# Substitutions in an antibody Fv against phage tail sheath protein FI

Target, bacterial phage tail sheath protein FI (possibly a single domain): MDGNSQDWRYVSVRRTMTFLEQSVKLAARQYIFSPNTSDTWLAVKSMITSFLMGVWRSGGLQGSSPADAFQVNVGLGSTMTADDVLNGYLRVSVLVATVRPAEFLVIMFQQEQAKSA

Starting Fv: VH: EVQLVESGGGVVQPGRSLRLSCAASGFTFSITNMHWVRQAPGKGLEWVAVIFQNPSKKYYADSVKGRFTISRDNSKSTLYLQMNNLRAEDTAVYYCARELIEKRGNIYIIKPYFDYWGQGTLVTVSS VL: QSVLTQPPSVSAAPGQKVTISCSGSSSNIGRYDVSWYQQLPGTAPKLLIYDNNKRPSGIPDRFSGSKSGTSATLGITGLQTGDEADYYCGTLGSDGKTSVFGGGTKLTVL

Modelled complex:
Amino acid sequence: MDGNSQDWRYVSVRRTMTFLEQSVKLAARQYIFSPNTSDTWLAVKSMITSFLMGVWRSGGLQGSSPADAFQVNVGLGSTMTADDVLNGYLRVSVLVATVRPAEFLVIMFQQEQAKSA
Amino acid sequence: EVQLVESGGGVVQPGRSLRLSCAASGFTFSITNMHWVRQAPGKGLEWVAVIFQNPSKKYYADSVKGRFTISRDNSKSTLYLQMNNLRAEDTAVYYCARELIEKRGNIYIIKPYFDYWGQGTLVTVSS
Amino acid sequence: QSVLTQPPSVSAAPGQKVTISCSGSSSNIGRYDVSWYQQLPGTAPKLLIYDNNKRPSGIPDRFSGSKSGTSATLGITGLQTGDEADYYCGTLGSDGKTSVFGGGTKLTVL
């Protein structure tokens, strides 16, 4: 992370991470007034997955296949407990592979749904 | 504070089964890979198995393939090890361990090193 | 099975310096970064070094790590009697998905 010969590569990785974080936030906010149910979670997951597929195809992510490059989780038993859902929380995790083997970046985003359950 | 607490160890006869549990708290369990590592009395550490945050991705040491199954329940923040057809060579203290999590704002970096370990549970396989 | 080789034991007097080696191959240490673990008697292992040379919070700077080629080294300066423990190196196996440990080194502080 702190090698001088790699400063420009590190800056590029940071811009990508900021872009992904902002994109996940914007995607989830489109559903802030939706019920906190599995239909909503599927919709959020699908939107973020489509976005990441586009980033991967343009060469913005590591991995020889989408399954190696990223993973999106939204759901009971994966990102949320039953208590989280009851309290109105929707939580998204996005995993992306880095250039380092077996190293992953995880973006964890959470919002409180309006008037859910 | 991160805690990992193993349970389910005991004395069993060869050929029998045991199921170990590891209760996790103090961190978001679902974002990292989880491991079992064992240590026979007076011996070194032996890596046993990993389950990824994608729980369909599981890998095992050759010494336990086909006999042990690792699993996880993210809703309970619990890691499991099902140990079938136990042998005397499986006698060890079994540790659960998590992969290192570095947090930067809303972003976590998961690295393949074991930054937290439980205190272990003893499995003794003897007639 | 990849084999990470460590000396079985090392010893030194309080205040001295010691190094512990970990030899692997091009398929493990030559490809992947190294971690080091301390196991005090009767306790679980504790992470000392990761990413070859980084210390987690709470690990004093008298512990250091390095990697060259297919070998890694743990250095301990200013030895204290409380450093008496077993030390293990670790890295990924050749597949990049499994983990392997060295055989361990018992440090005795005389």

The site centers on the target's Arg100–Glu103 loop and the strand that follows, Phe104–Met108. Heavy CDR-H3 pairs with this strand through backbone hydrogen bonds, while light Tyr32 and Asp33 meet the loop at Pro101 and Arg100. Numbering is sequential along each chain. All structures and binding effects here are computed, not measured at the bench.

## Round 1: heavy I109R

Heavy Ile109, in CDR-H3, packs against target Glu103 and Leu105. Arginine here is predicted to strengthen binding, and the variant becomes the best design so far.

Arg109 still lies against Glu103 and adds a salt bridge to it, though the Leu105 contact drops out in this model. The likely advantage is that a long, positive side chain can both pack on the glutamate and pair with its charge.

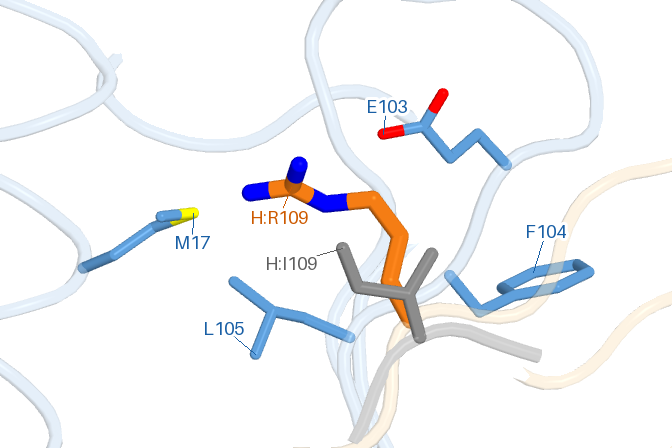
Heavy I109R near target Met17, Glu103, Phe104 and Leu105, with the old side chain gray, the new one orange and target residues blue. Here and below, any dashes link polar atoms that lie close in one sampled model; some don't hold up in repeat predictions, and the text doesn't count them.

## Round 2: heavy E99Y and R104Y

In CDR-H3, heavy Glu99 grazes target Ala102, and heavy Arg104 has no lasting target contact. With tyrosine at both, predicted affinity rises, and the pair is carried forward.

Neither tyrosine adds a contact. Elsewhere, heavy Gln53 gains packing on target Phe104 and light Leu92 on target Pro101, while heavy Arg109 comes near the like charge of target Arg100. The benefit may be an indirect settling of the loops, and neither substitution can be credited alone.

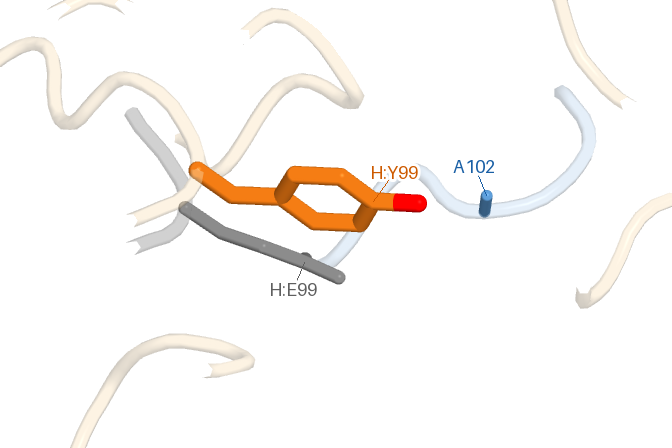
Heavy E99Y beside target Ala102.

## Round 3: heavy N106D

Heavy Asn106, in CDR-H3, shares a backbone hydrogen bond with target Met108. Aspartate leaves predicted binding about the same, so asparagine stays.

Asp106 loses that bond and sits near target Glu21, another negative charge. New contacts may compensate: heavy Thr28 packs on Met108, and heavy Gln53 and Asn54 form backbone hydrogen bonds with target Gln71.

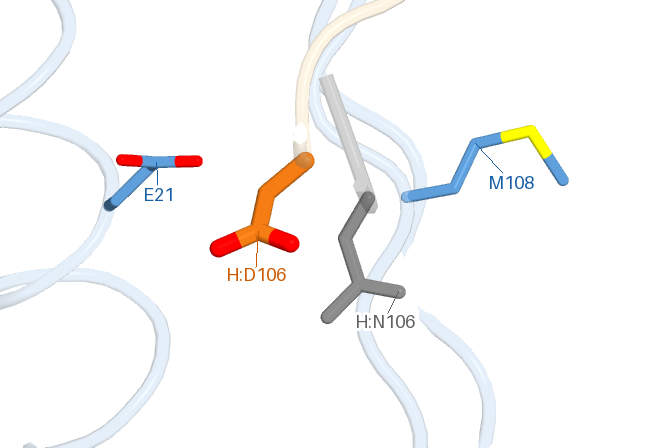
Heavy N106D with target Glu21 and Met108.

## Round 4: heavy P112D

Heavy Pro112, in CDR-H3, rests on target Ala102. The aspartate variant scores far below the best design so far and is dropped.

Asp112 forms a salt bridge with target Arg100 but gives up the Ala102 packing. Proline probably supplies both a nonpolar surface and a restraint on the loop, and the new charge pair does not appear to replace them.

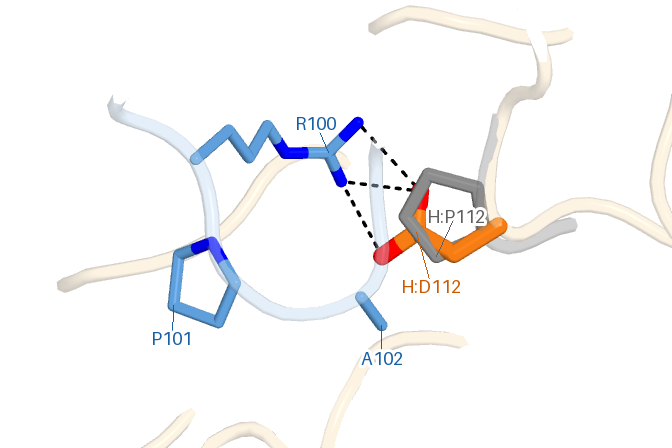
Heavy P112D with target Arg100, Pro101 and Ala102.

## Round 5: heavy Y99L

Heavy Tyr99 only brushes target Ala102. Leucine is predicted to be tolerated, with no gain, and tyrosine is kept.

Leu99 makes no consistent target contact, which suggests that the ring's light touch contributes little.

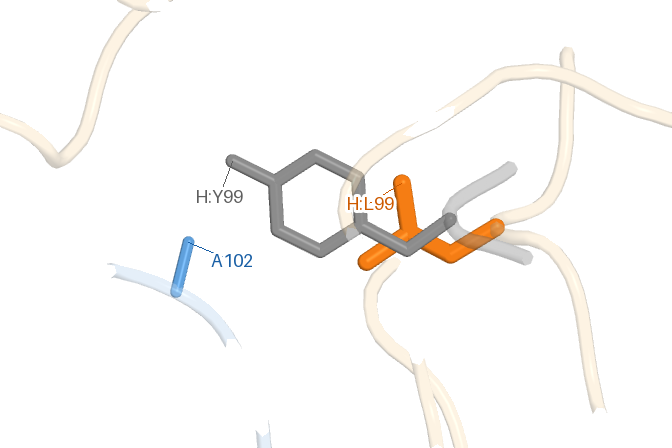
Heavy Y99L beside target Ala102.

## Round 6: heavy Y99W

The same tyrosine, with its marginal contact to target Ala102, becomes tryptophan. Predicted affinity holds level, and Tyr99 remains.

Trp99 skims target Ala102 and Phe104, while heavy Gln53 loses its packing on Phe104. With three uncharged side chains performing alike, this position seems insensitive to size.

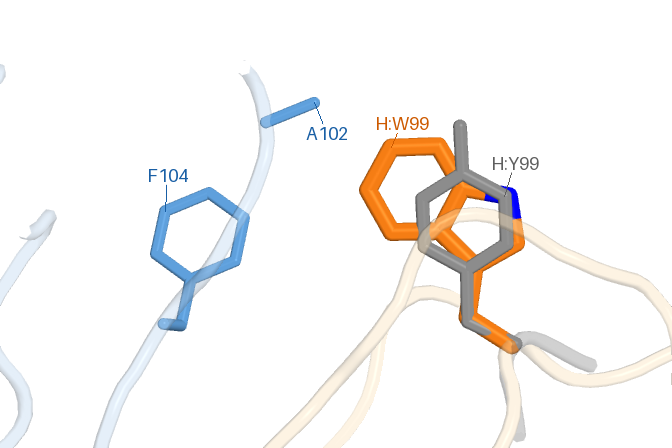
Heavy Y99W with target Ala102 and Phe104.

## Round 7: heavy Y108L

Heavy Tyr108, in CDR-H3, pairs its backbone with target Val106 and packs on target Met108. Leucine scores about the same as the best design so far and is not adopted.

Leu108 keeps the backbone bond and packs on Val106 instead. Heavy Asn106 loses its bond to Met108, while heavy Gln53 gains one to target Gln71. Either side chain apparently finds a hydrophobic partner on the strand.

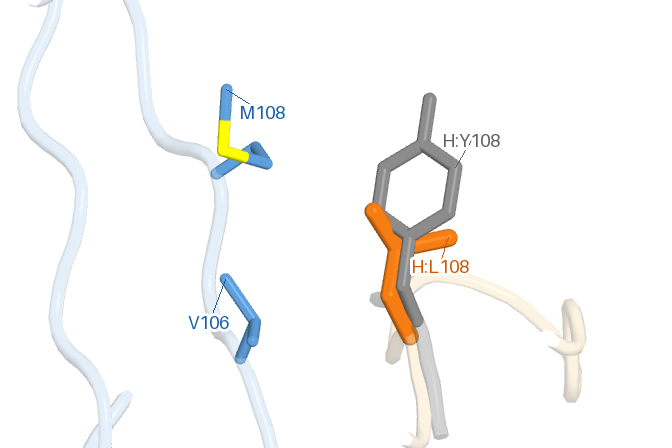
Heavy Y108L with target Val106 and Met108.

## Round 8: heavy N33F

Heavy Asn33, in CDR-H1, makes glancing contact with target Phe104. Phenylalanine is predicted to leave binding essentially unchanged, so Asn33 stays.

Phe33 packs on target Ala102 and Phe104, but heavy Phe52 loses its own hold on Phe104, so one ring may simply substitute for the other. Heavy Arg109 also no longer sits close to target Arg100.

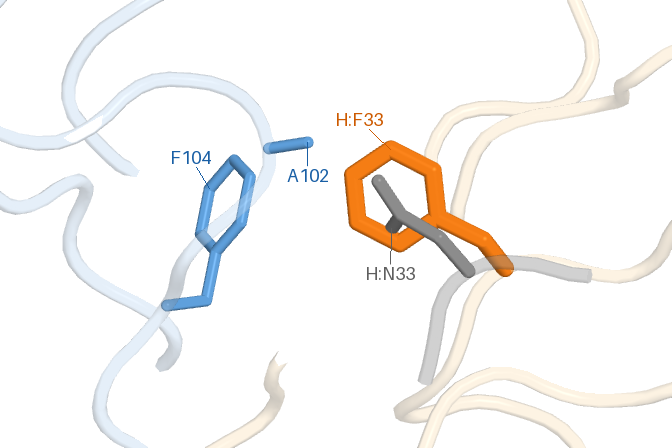
Heavy N33F with target Ala102 and Phe104.

## Round 9: heavy I31V and P112T

Heavy Ile31, in CDR-H1, packs on target Val106, and heavy Pro112 on target Ala102. Together, the substitutions are predicted to weaken binding, and both are discarded.

Val31 reaches target Val106 and Met108, and Thr112 still touches Ala102. Heavy Ser75 gains packing on target Thr81, and heavy Lys111 a salt bridge to target Glu103. However, heavy Phe52 and Gln53 both leave target Phe104, and heavy Lys57 loses a salt bridge to target Asp68. Losing proline's restraint may shift the interface, in keeping with round 4, but I31V could also be responsible.

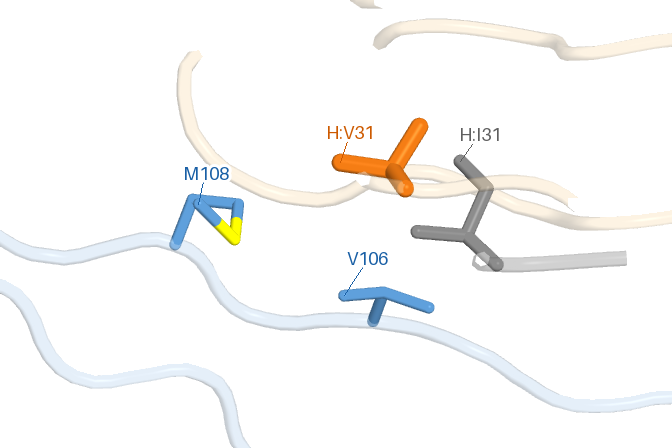
Heavy I31V with target Val106 and Met108.

## Round 10: heavy F52R

Heavy Phe52, in CDR-H2, packs on target Phe104. Arginine is predicted to be advantageous, and this variant takes over as the best design so far.

Arg52 also packs on Phe104, and heavy Tyr104 now reaches target Met17. Arginine's flat, charged end can interact favorably with an aromatic ring, which might contribute, although the contacts do not establish that geometry.

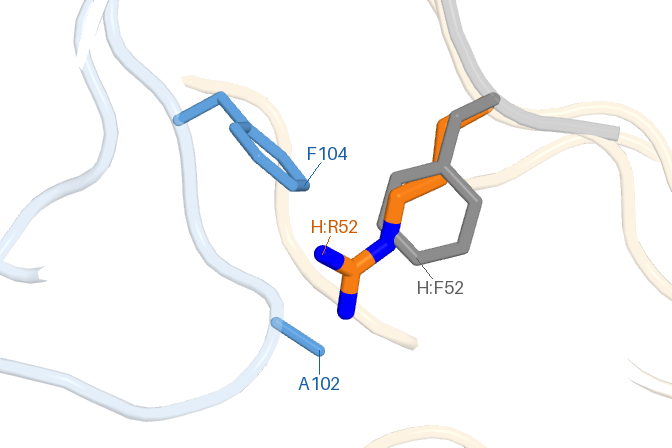
Heavy F52R with target Ala102 and Phe104.

## Round 11: heavy I107L and I110V

In CDR-H3, heavy Ile107 packs on target Met17, Glu21 and Ile107, while heavy Ile110 packs on target Phe104 and pairs with its backbone. Predicted affinity falls with the two substitutions, and neither is kept.

Leu107 retains the other contacts but loses Glu21, and Val110 keeps both interactions with Phe104. Altered branching at one position or lost bulk at the other could loosen the fit.

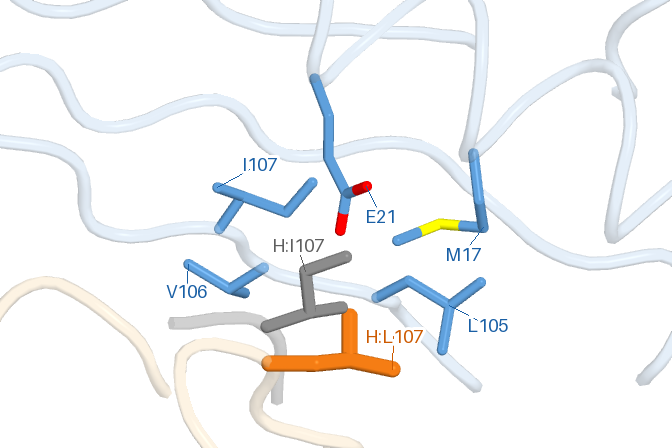
Heavy I107L with target Met17, Glu21, Leu105, Val106 and Ile107.

## Round 12: heavy L100M and I107L

Heavy Leu100, in CDR-H3, has no stable target contact, while heavy Ile107 lies against target Met17, Glu21 and Ile107. This pair scores below the best design so far and is set aside.

Met100 stays clear of the target, and Leu107 trades its former partners for target Leu105. Heavy Tyr104 leaves target Met17, and heavy Arg109 and Lys111 lose packing on target Glu103, though heavy Gln53 gains a bond to target Gln71. I107L is common to this round and the previous one, so isoleucine's shape may matter, but it is not tested alone.

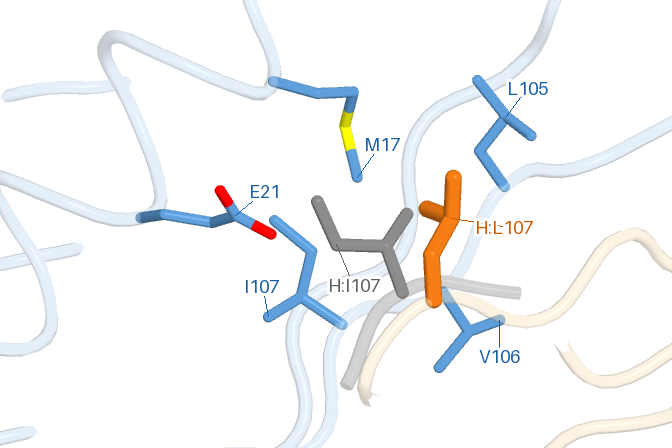
Heavy I107L with target Met17, Glu21, Leu105, Val106 and Ile107.

## Round 13: light N53S

Light Asn53, in CDR-L2, makes no persistent contact with the target. Serine has no appreciable effect on predicted binding, and asparagine is retained.

Ser53 is also out of contact, which probably explains the indifference.

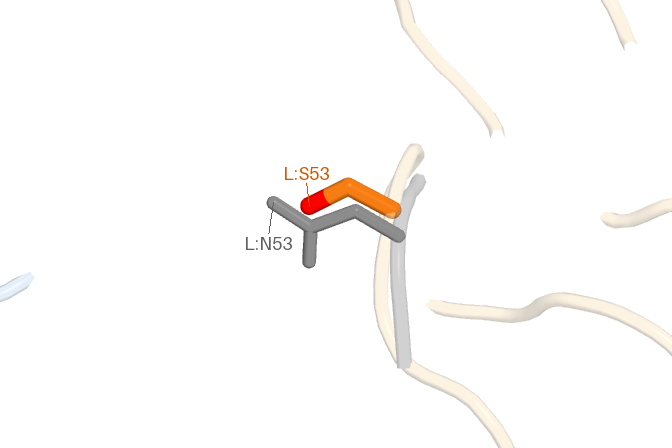
Light N53S, with no target residue near enough to be drawn.

## Round 14: heavy Q53I and I110Y

Heavy Gln53, in CDR-H2, packs on target Leu95 and Phe104, and heavy Ile110 holds Phe104 through side chain and backbone. The combination is predicted to be severely damaging and is not carried forward.

Ile53 and Tyr110 preserve these contacts, and Tyr110 adds target Val106, while heavy Lys111 loses packing on target Glu103. The contacts do not explain so large a drop. Crowding by the tyrosine or loss of glutamine's polar tip could each contribute.

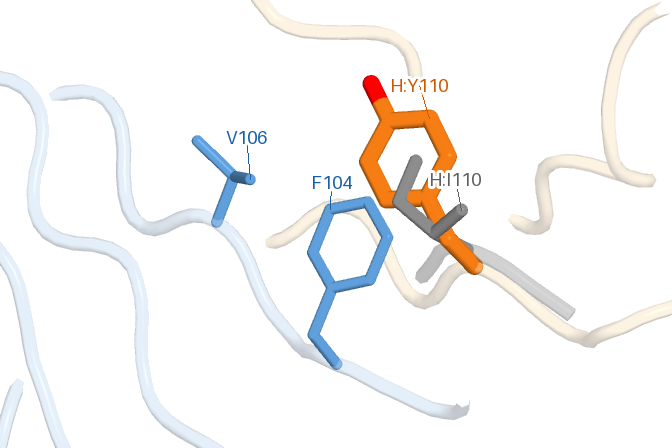
Heavy I110Y with target Phe104 and Val106.

## Round 15: heavy N33D

Heavy Asn33 sits at the edge of target Phe104. With aspartate, predicted affinity falls sharply, so asparagine stays.

Asp33 still only grazes Phe104. Heavy Asn106 gains a hydrogen bond to target Glu21, but heavy Tyr104 loses target Met17, and heavy Ile107 loses target Ile107. Since neutral asparagine and phenylalanine perform alike in round 8, the likely cost is a negative charge beside a nonpolar surface.

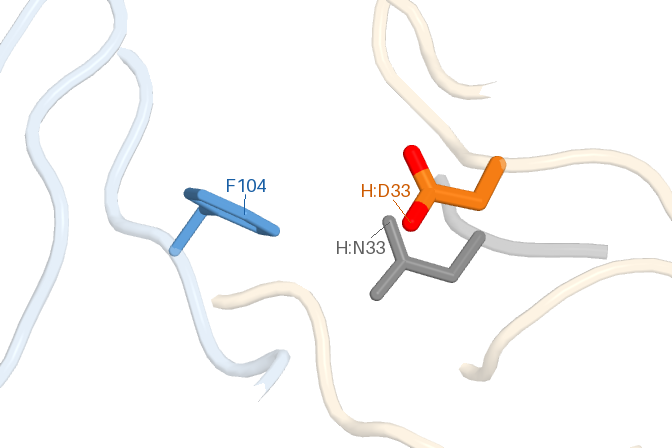
Heavy N33D beside target Phe104.

## The resulting design

The best design overall carries heavy F52R, E99Y, R104Y and I109R. Its predicted binding is far stronger than the starting Fv's, and its interface is modelled with confidence.

Final Fv: VH: EVQLVESGGGVVQPGRSLRLSCAASGFTFSITNMHWVRQAPGKGLEWVAVIRQNPSKKYYADSVKGRFTISRDNSKSTLYLQMNNLRAEDTAVYYCARYLIEKYGNIYRIKPYFDYWGQGTLVTVSS VL: QSVLTQPPSVSAAPGQKVTISCSGSSSNIGRYDVSWYQQLPGTAPKLLIYDNNKRPSGIPDRFSGSKSGTSATLGITGLQTGDEADYYCGTLGSDGKTSVFGGGTKLTVL

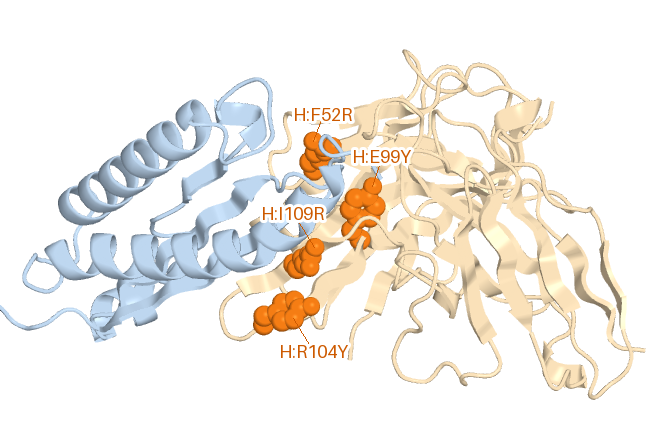
The whole final complex, with the target pale blue, the binder pale orange and side chains that differ from the start as orange spheres.

## What this target wants from a binder

The predictions favor a CDR-H3 whose backbone, at heavy 106, 108 and 110, pairs with target Met108, Val106 and Phe104. Along it, they favor arginine at heavy 109, which in the final model bridges to target Glu103 and packs on Val13 and Leu105, and proline at heavy 112 against target Ala102. Isoleucine is the safer choice at heavy 107 and 110, although its replacements are tested only in pairs.

Around target Phe104, the models favor arginine over phenylalanine at heavy 52 and a neutral residue at heavy 33. Tyrosines at heavy 99 and 104 are predicted to help as a pair. Salt bridges from light Asp33 and Asp51 to target Arg100, and from heavy Lys57 to target Asp68, flank the site but are not tested directly.

Heavy 99 and 108 accept other hydrophobic side chains, heavy 106 accepts aspartate, and light 53 accepts serine. The predictions argue most strongly against aspartate at heavy 33 or 112, even where it makes a salt bridge, and against combining heavy Q53I with I110Y.